Mutations at the interface of a minibinder with ribonuclease VapC

The starting design is a 70-residue helical minibinder that lies against ribonuclease VapC from a Bacillota bacterium, mainly through its second and third helices.

Target sequence: MRAVKVFVDTSAWIALLALKDAHHIHAEGAFAGLLAGNALVVTSNYIVDETVTWLRMRAGYEVAVSFREIIYQSQECSRLHLAWITEPIERKAWELFTRHPGLKLSLTDCTTAVLAAQLKLHIWSYDSDFAAIGCSVWAD

Starting design: MDEDKKEELKEIKKFFKNGSEDDEGMKALYLIFEHLIAGASPKQMKRFLKRFKRFLKRFKKIIGDDDDDD

Modelled complex:
């Protein structure tokens, strides 16, 4: 059975981790589907930075620290790939960022767009701007 | 399954459950954790559990949840 691969962005992590998030119920169901399919989860150090910061400010110290530790430690377990944003990827992301003054994409979003395209992955995100710039958005 | 691995997983599960009453995020995080470790080989799991328990011991000390702090 072919394993699903998905690039998980900040909005998807937050939807999973915050019960009050408008997308929480959908995210919970989608993640259960990924579990059933033995999915490979891909994320980036920039997304981890953004997610930890949000958790620290909006949820709690314990969940913020534990999230990062789980992501970093799980790399050895073969179901998580933590991609590092390199200088070339950051430069391409900056070009993308400056190209779209009418969208509210963060620089992190742009690094996600560049990296997901290079890895040929669909992005699991609740931010509609990814589709607007031509990214492949994961549905389910 | 090794009894050692079952015992270590219980300790990790307890950590997430101790935070779960006041922080629904810890419950959600436990589910993510379960997925990420589900495919681990015995060697990968052994290394992961050793390192994660070391983290938990240090982290409990930082947040004042260590029984040794009493």
């Amino acid at each position: 059975m072919r394993a699903v691969k998905v690039f998980v962005d900040t909005s998807a992590w937050i939807a999973l981790l915050a019960l009050k998030d408008a997308h929480h119920i959908h995210a919970e169901g989608a993640f259960a589907g990924l579990l059933a399919g033995n999915a490979l989860v891909v994320t980036s150090n920039y997304i981890v930075d953004e997610t930890v910061t949000w958790l620290r400010m909006r949820a709690g110290y314990e969940v913020a620290v534990s999230f990062r530790e789980i992501i970093y430690q799980s790399q050895e377990c073969s179901r998580l790939h933590l991609a590092w944003i390199t200088e070339p990827i950051e430069r391409k992301a900056w070009e993308l960022f400056t190209r779209h003054p009418g969208l509210k994409l963060s620089l992190t979003d742009c690094t996600t767009a560049v990296l997901a395209a290079q890895l040929k992955l669909h992005i699991w995100s609740y931010d509609s701007d990814f589709a607007a710039i031509g990214c492949s958005v994961w549905a389910d | 399954m090794d009894e050692d691995k079952k015992e270590e997983l219980k300790e990790i599960k307890k950590f997430f459950k101790n935070g779960s009453e006041d922080d629904e995020g810890m419950k959600a995080l436990y589910l993510i954790f379960e997925h990420l470790i589900a495919g681990a080989s015995p060697k990968q799991m052994k290394r992961f559990l050793k390192r994660f328990k070391r983290f938990l011991k240090r982290f409990k000390k930082i947040i004042g949840d260590d029984d040794d702090d009493d």

Binder helix 2 sets Leu29, Ile32 and Leu36 against a largely hydrophobic surface that includes target Leu17, Phe31, Phe67, Ile70 and Leu80. Helix 3 follows a more polar stretch, from target Tyr61 to Cys77. All structures and binding effects here are computed, and none has been checked by experiment. Each variant is compared with the parent sequence, the best design at that point. Residues belong to the binder unless identified as the target's.

1. The variant p.Phe15Met, p.Glu24Tyr, p.Leu29Ile and p.Ala40Ile is predicted to be very harmful. In the parent, Leu29 nestles among target Leu17, Ser66, Phe67 and Ile70, whereas the variant cannot be placed reliably. Isoleucine branches closer to the backbone and may fit there poorly, although the other mutations could contribute.

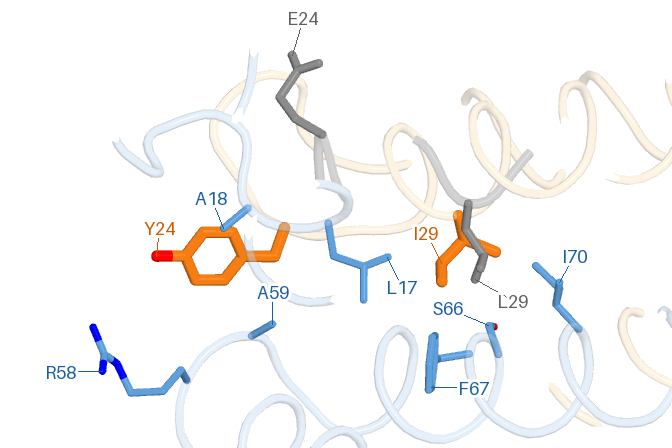
Mutations p.Leu29Ile and p.Glu24Tyr with target Leu17, Phe67 and Ile70; old side chains are gray, new ones orange and target residues blue. Dashes in these pictures mark polar contacts in a single prediction; a bond that most other predictions lack is treated as absent in the text.

2. Together, p.Phe33His, p.Arg51Phe, p.Phe55His and p.Phe59Leu are predicted to destabilize the complex severely. Arg51 can no longer supply its salt bridge to target Glu76, and polar histidines replace rings that covered target Ile70 and Val65. Either loss might explain why no dependable binding mode emerges.

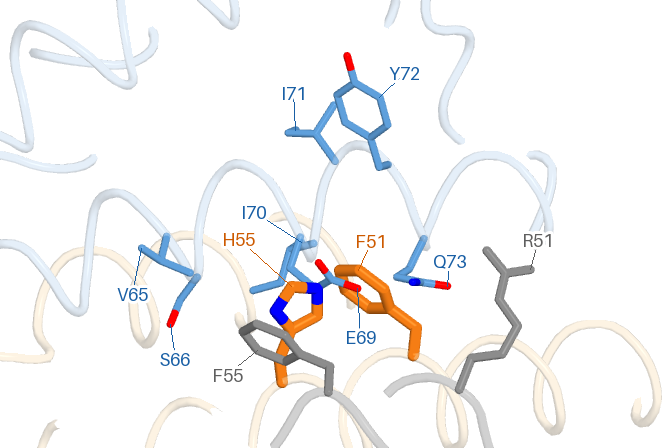
Mutations p.Arg51Phe and p.Phe55His, overlaid on the parent pose, with target Val65, Glu69 and Gln73.

3. With p.Glu24Asp and p.His35Arg, the modelled interaction gets stronger. Asp24 keeps the contact with target Leu19. Arg35 gives up histidine's hydrogen bond to the backbone of target Ala39 and lies against target Phe31 and Ala32. Leu36 also reaches target Phe31, while Ile32 leaves target Trp13. Better packing around target Phe31 is plausible, but neither mutation is tested alone. Both are carried forward.

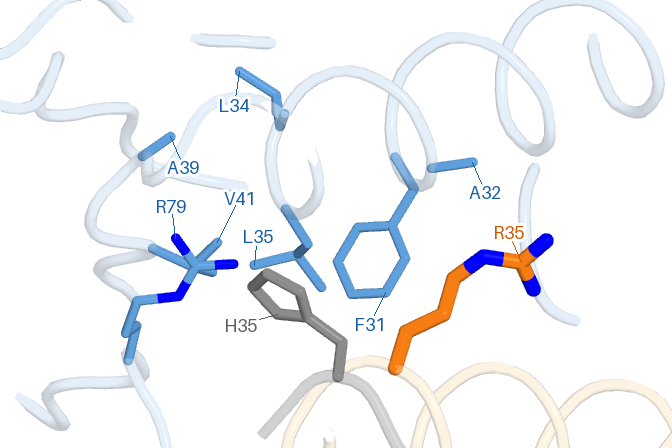
Mutation p.His35Arg with target Phe31, Ala32 and Ala39.

4. The modelled interaction gets much weaker with p.Leu29Trp, p.Gln44Phe, p.Phe48Leu and p.Phe55Asn. The parent's Gln44 hydrogen-bonds to the backbone of target Glu76, which a phenylalanine side chain cannot do, and tryptophan may crowd the site beside target Phe67. The variant's placement is too uncertain to confirm either idea.

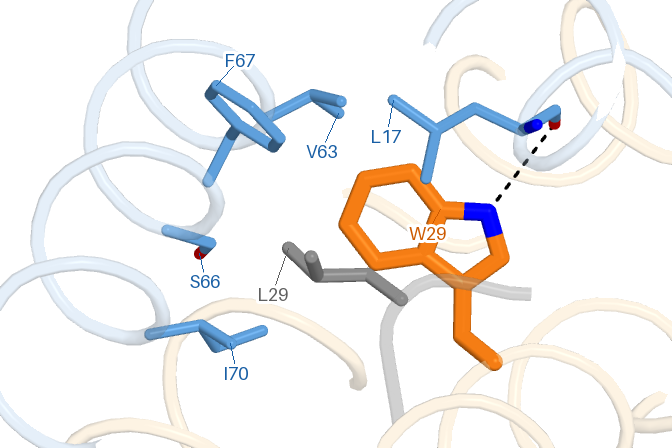
Mutation p.Leu29Trp with target Leu17, Phe67 and Ile70.

5. The pair p.Arg51Tyr and p.Phe52Asn is predicted to be highly harmful. It removes the charge that meets target Glu76 and the ring that rests on target Glu69 and Ile70. No trustworthy arrangement remains, suggesting that helix 3 relies on at least one of these features.

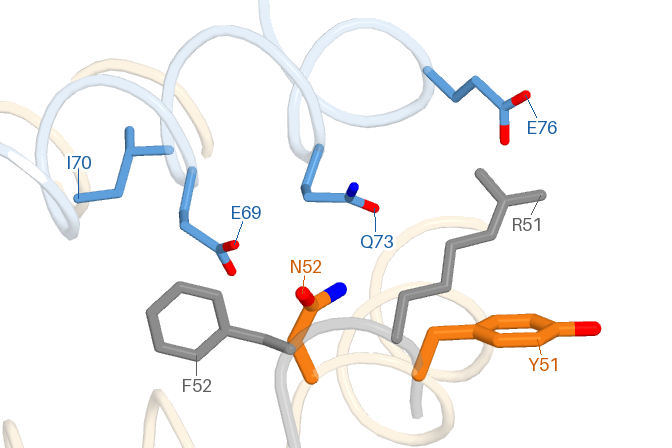
Mutations p.Phe52Asn and p.Arg51Tyr with target Glu69, Ile70 and Glu76.

6. The combination p.Gly19Asn, p.Met26Phe, p.Phe33Tyr and p.Ile63Lys is predicted to stabilize the complex. Tyr33 keeps a ring on target Ile70 and adds a hydrogen bond to target Gln73, so it appears suited to this border between nonpolar and polar surface. Phe26 touches target Glu62 and Val63 as methionine did, while Asn19 and Lys63 make no lasting contact. Elsewhere, Arg35 gains a salt bridge to target Glu28. The new polar bonds may contribute, and this variant becomes the parent sequence.

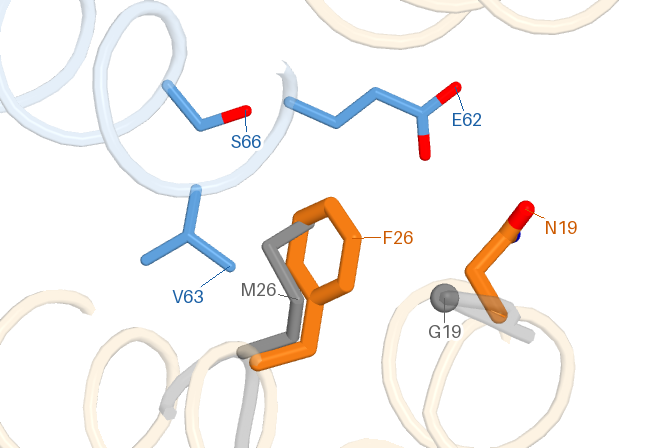
Mutations p.Met26Phe and p.Gly19Asn with target Glu62, Val63 and Ser66.

7. For p.Ile32Ala, p.Arg35Ile, p.Leu36Tyr and p.Phe55Leu, the prediction is a greatly destabilized complex. Alanine is probably too short to replace Ile32 against target Trp13, Leu16, Phe31 and Phe67, and Ile35 has no charge to offer target Glu28. The new contacts cannot be assigned with confidence.

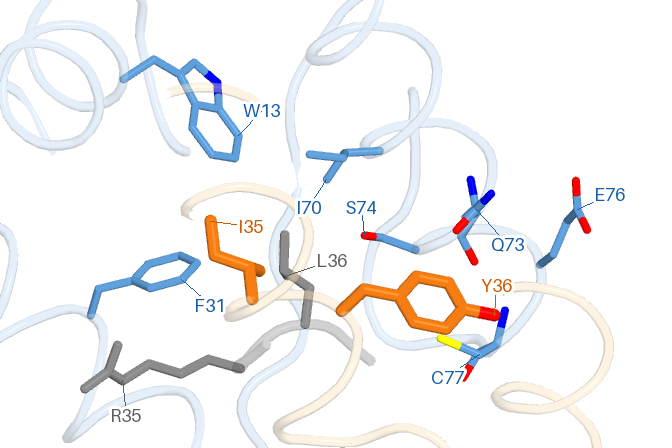
Mutations p.Arg35Ile and p.Leu36Tyr, overlaid on the parent pose, with target Trp13, Phe31 and Ser74.

8. Introducing p.Ile32Arg, p.Tyr33Asp, p.Ile37Leu and p.Phe55Ser makes the modelled interaction far weaker. Charged residues replace those packed against target Trp13, Phe31 and Ile70, and the binder finds no convincing position. The cost of burying charge against nonpolar surface is a likely factor.

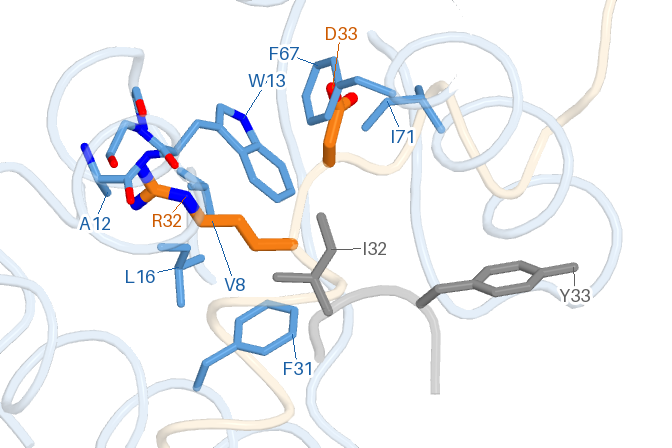
Mutations p.Ile32Arg and p.Tyr33Asp, overlaid on the parent pose, with target Trp13, Phe31 and Phe67.

9. The set p.Asp24Asn, p.Leu29Pro, p.Leu36Gly and p.Ala40Arg is predicted to be very harmful. The parent's leucines cover target Phe67, Ile70 and Phe31. Proline and glycine offer less packing surface and both disfavor helices, so the lack of a settled pose may reflect damage to helix 2 itself.

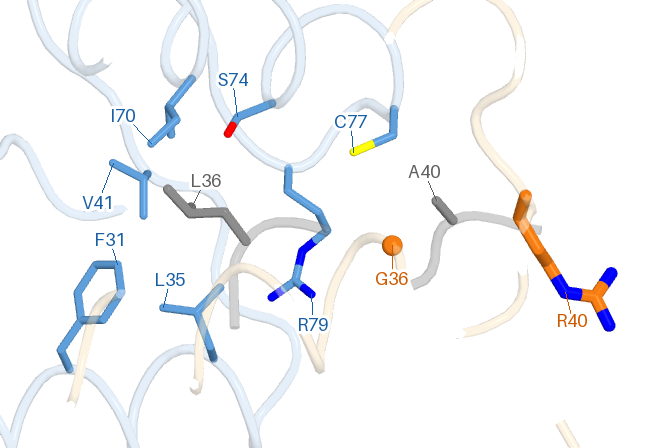
Mutations p.Leu36Gly and p.Ala40Arg, overlaid on the parent pose, with target Phe31, Ser74 and Cys77.

10. With p.Asp24Asn, p.Phe48Gln, p.Arg51His and p.Phe59Tyr, the modelled interaction gets much weaker. Arg51 formed salt bridges with target Glu69 and Glu76, but His51 makes no consistent contact. Gln48 retains only target Gln73, Tyr59 shifts from target Tyr61 and Val65 to Glu62, and Asn24 merely grazes target Leu19. Tyr33 also loses its hydrogen bond. The pattern suggests a general loosening, especially along helix 3.

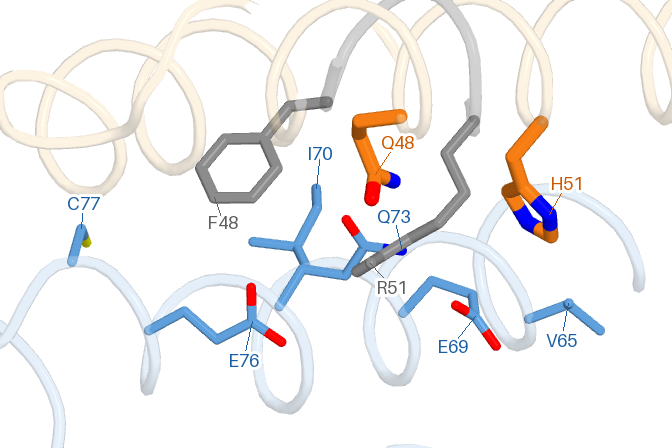
Mutations p.Phe48Gln and p.Arg51His with target Glu69, Gln73 and Glu76.

11. Combining p.Leu36Phe and p.Arg51Lys is predicted to be harmful. Phe36 reaches further than leucine, adding target Trp13, Val41 and Leu80 among others, but Lys51 only brushes target Gln73 and Glu76, and the salt bridges disappear. Ile32 also leaves target Phe67. Lysine may lack arginine's reach and bonding geometry, or the larger ring may displace its neighbors. Wider contact evidently does not guarantee a better design.

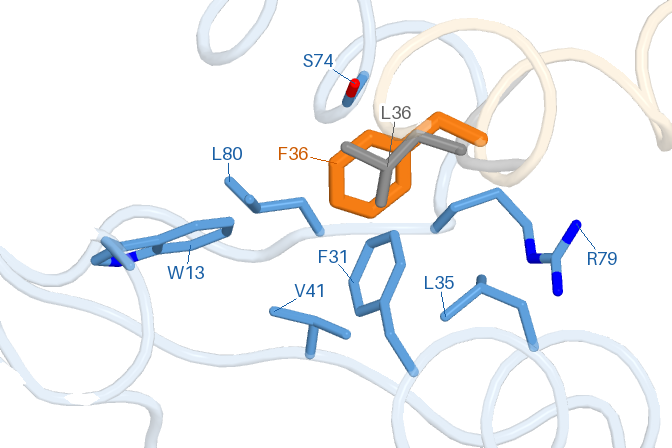
Mutation p.Leu36Phe with target Trp13, Phe31, Val41 and Leu80.

12. The variant p.Gly25Asn, p.Phe48Glu, p.Phe52Tyr and p.Phe59Leu is predicted to be helpful. Where glycine scarcely met the target, Asn25 hydrogen-bonds to the backbone of target Leu17 and rests on target Ala59 and Val63. Glu48 trades a backbone hydrogen bond with target Gln73 for a bond to target Ser74. Tyr52 stays on target Glu69 and Ile70, and Leu59 covers target Tyr61, Glu62 and Val65. Filling the space at position 25 may matter, though its share cannot be separated. All four mutations enter the parent sequence.

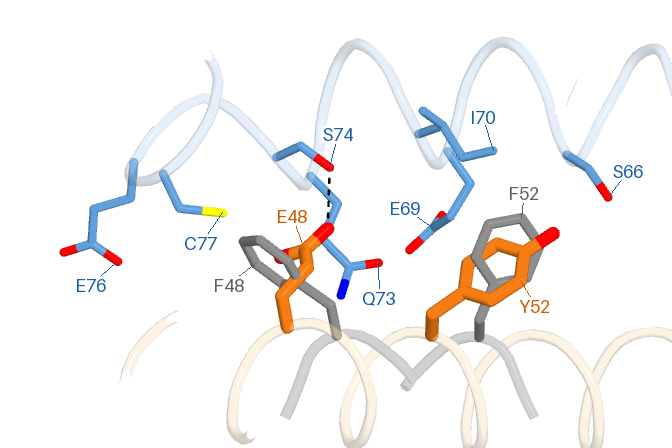
Mutations p.Phe52Tyr and p.Phe48Glu with target Glu69, Ile70 and Ser74.

13. Jointly, p.Asn25Ile, p.Gln44Val, p.Arg51Thr and p.Lys63Phe are predicted to destabilize the complex sharply. Isoleucine cannot reproduce asparagine's hydrogen bond to target Leu17, and phenylalanine cannot keep the salt bridge that Lys63 now makes with target Glu62. These polar losses may be responsible, but the variant yields no reliable geometry.

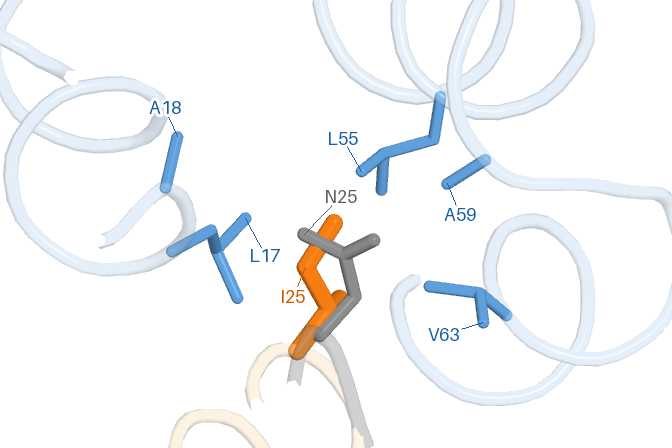
Mutation p.Asn25Ile with target Leu17, Ala59 and Val63.

14. The modelled interaction becomes far weaker with p.Asp24Asn, p.Asn25Met, p.Arg35Tyr and p.Arg51His. The side chains that bond to target Leu17 and Glu28 are both replaced, and the binder's position is unresolved. Helix 2 may need these polar attachments on either side of its hydrophobic center.

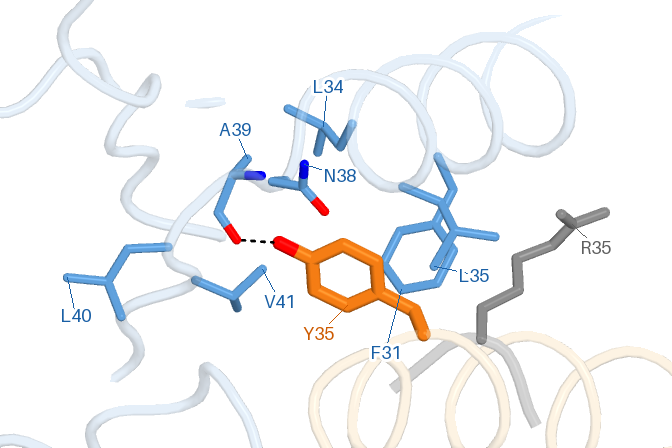
Mutation p.Arg35Tyr with target Phe31, Leu35 and Asn38.

15. A variant carrying p.Asp24Phe, p.Ile32Trp, p.Arg35Leu and p.Arg51Leu is predicted to be severely harmful. Tryptophan may overfill the space Ile32 occupies among target Trp13, Leu16, Leu17 and Phe31, and the partner for target Glu28 is gone. Despite a more hydrophobic face, no credible fit is found.

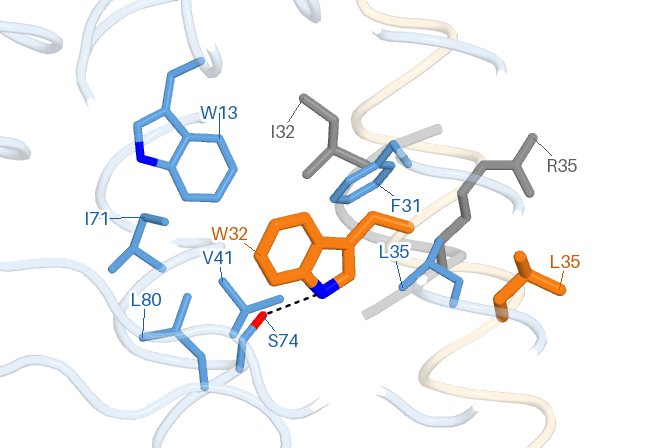
Mutations p.Ile32Trp and p.Arg35Leu with target Trp13, Phe31 and Leu35.

16. The mutations p.Asp24Pro, p.Phe26Met, p.Leu29Tyr and p.Leu36Phe are predicted to destabilize the complex greatly. In the parent, Leu29 meets target Leu17 and Phe67, and Leu36 meets target Phe31 and Leu80. Aromatic rings may be too bulky here, although the model is too uncertain to establish a clash.

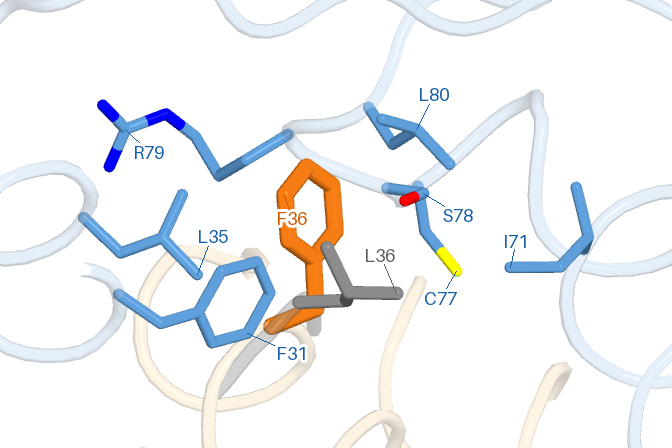
Mutation p.Leu36Phe, overlaid on the parent pose, with target Phe31, Arg79 and Leu80.

17. With p.Tyr33Phe, p.Arg35Met, p.Leu36Phe and p.Arg51Lys, the modelled interaction gets much weaker. The last two mutations repeat variant 11, which still had a defined pose, whereas this variant has none. Losing the salt bridge from Arg35 to target Glu28 may add to the cost, but position 33 and the parent also differ.

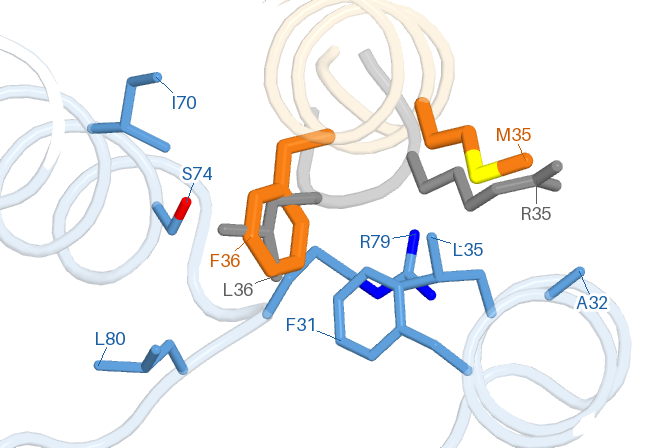
Mutations p.Leu36Phe and p.Arg35Met with target Phe31, Ala32 and Leu80.

The best design is variant 12, which also carries the mutations of variants 3 and 6. Its interface is modelled with confidence, and its predicted interaction is far stronger than that of the starting design.

Final design: MDEDKKEELKEIKKFFKNNSEDDDNFKALYLIYERLIAGASPKQMKRELKRYKRFLKRLKKIKGDDDDDD

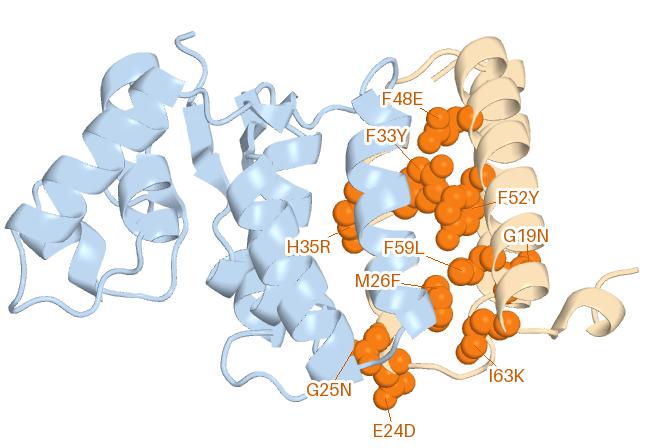
The final complex, with the target pale blue, the binder pale orange and side chains that differ from the start as orange spheres.

Against this target, the predictions favor a helix with medium-sized aliphatic side chains at its center: Leu29, Ile32 and Leu36, facing target Trp13, Leu17, Phe31, Phe67 and Ile70. Around them, they favor rings at positions 26 and 33, Asp24 beside target Leu19, Asn25 bonding to the backbone of target Leu17, and Arg35 pairing with target Glu28. On helix 3, they favor aromatic residues at 52 and 55 over target Val65, Glu69 and Ile70, while position 48 accepts a hydrogen-bonding glutamate and position 59 a leucine. Every variant that replaces Arg51 fares worse, although its final contact with target Gln73 does not explain why.

The predictions disfavor shrinking, enlarging or charging the aliphatic center, placing helix breakers within it, and exchanging Asn25 or Arg35 for hydrophobic residues. Because every variant combines several mutations, these preferences are inferred from recurring patterns rather than isolated effects.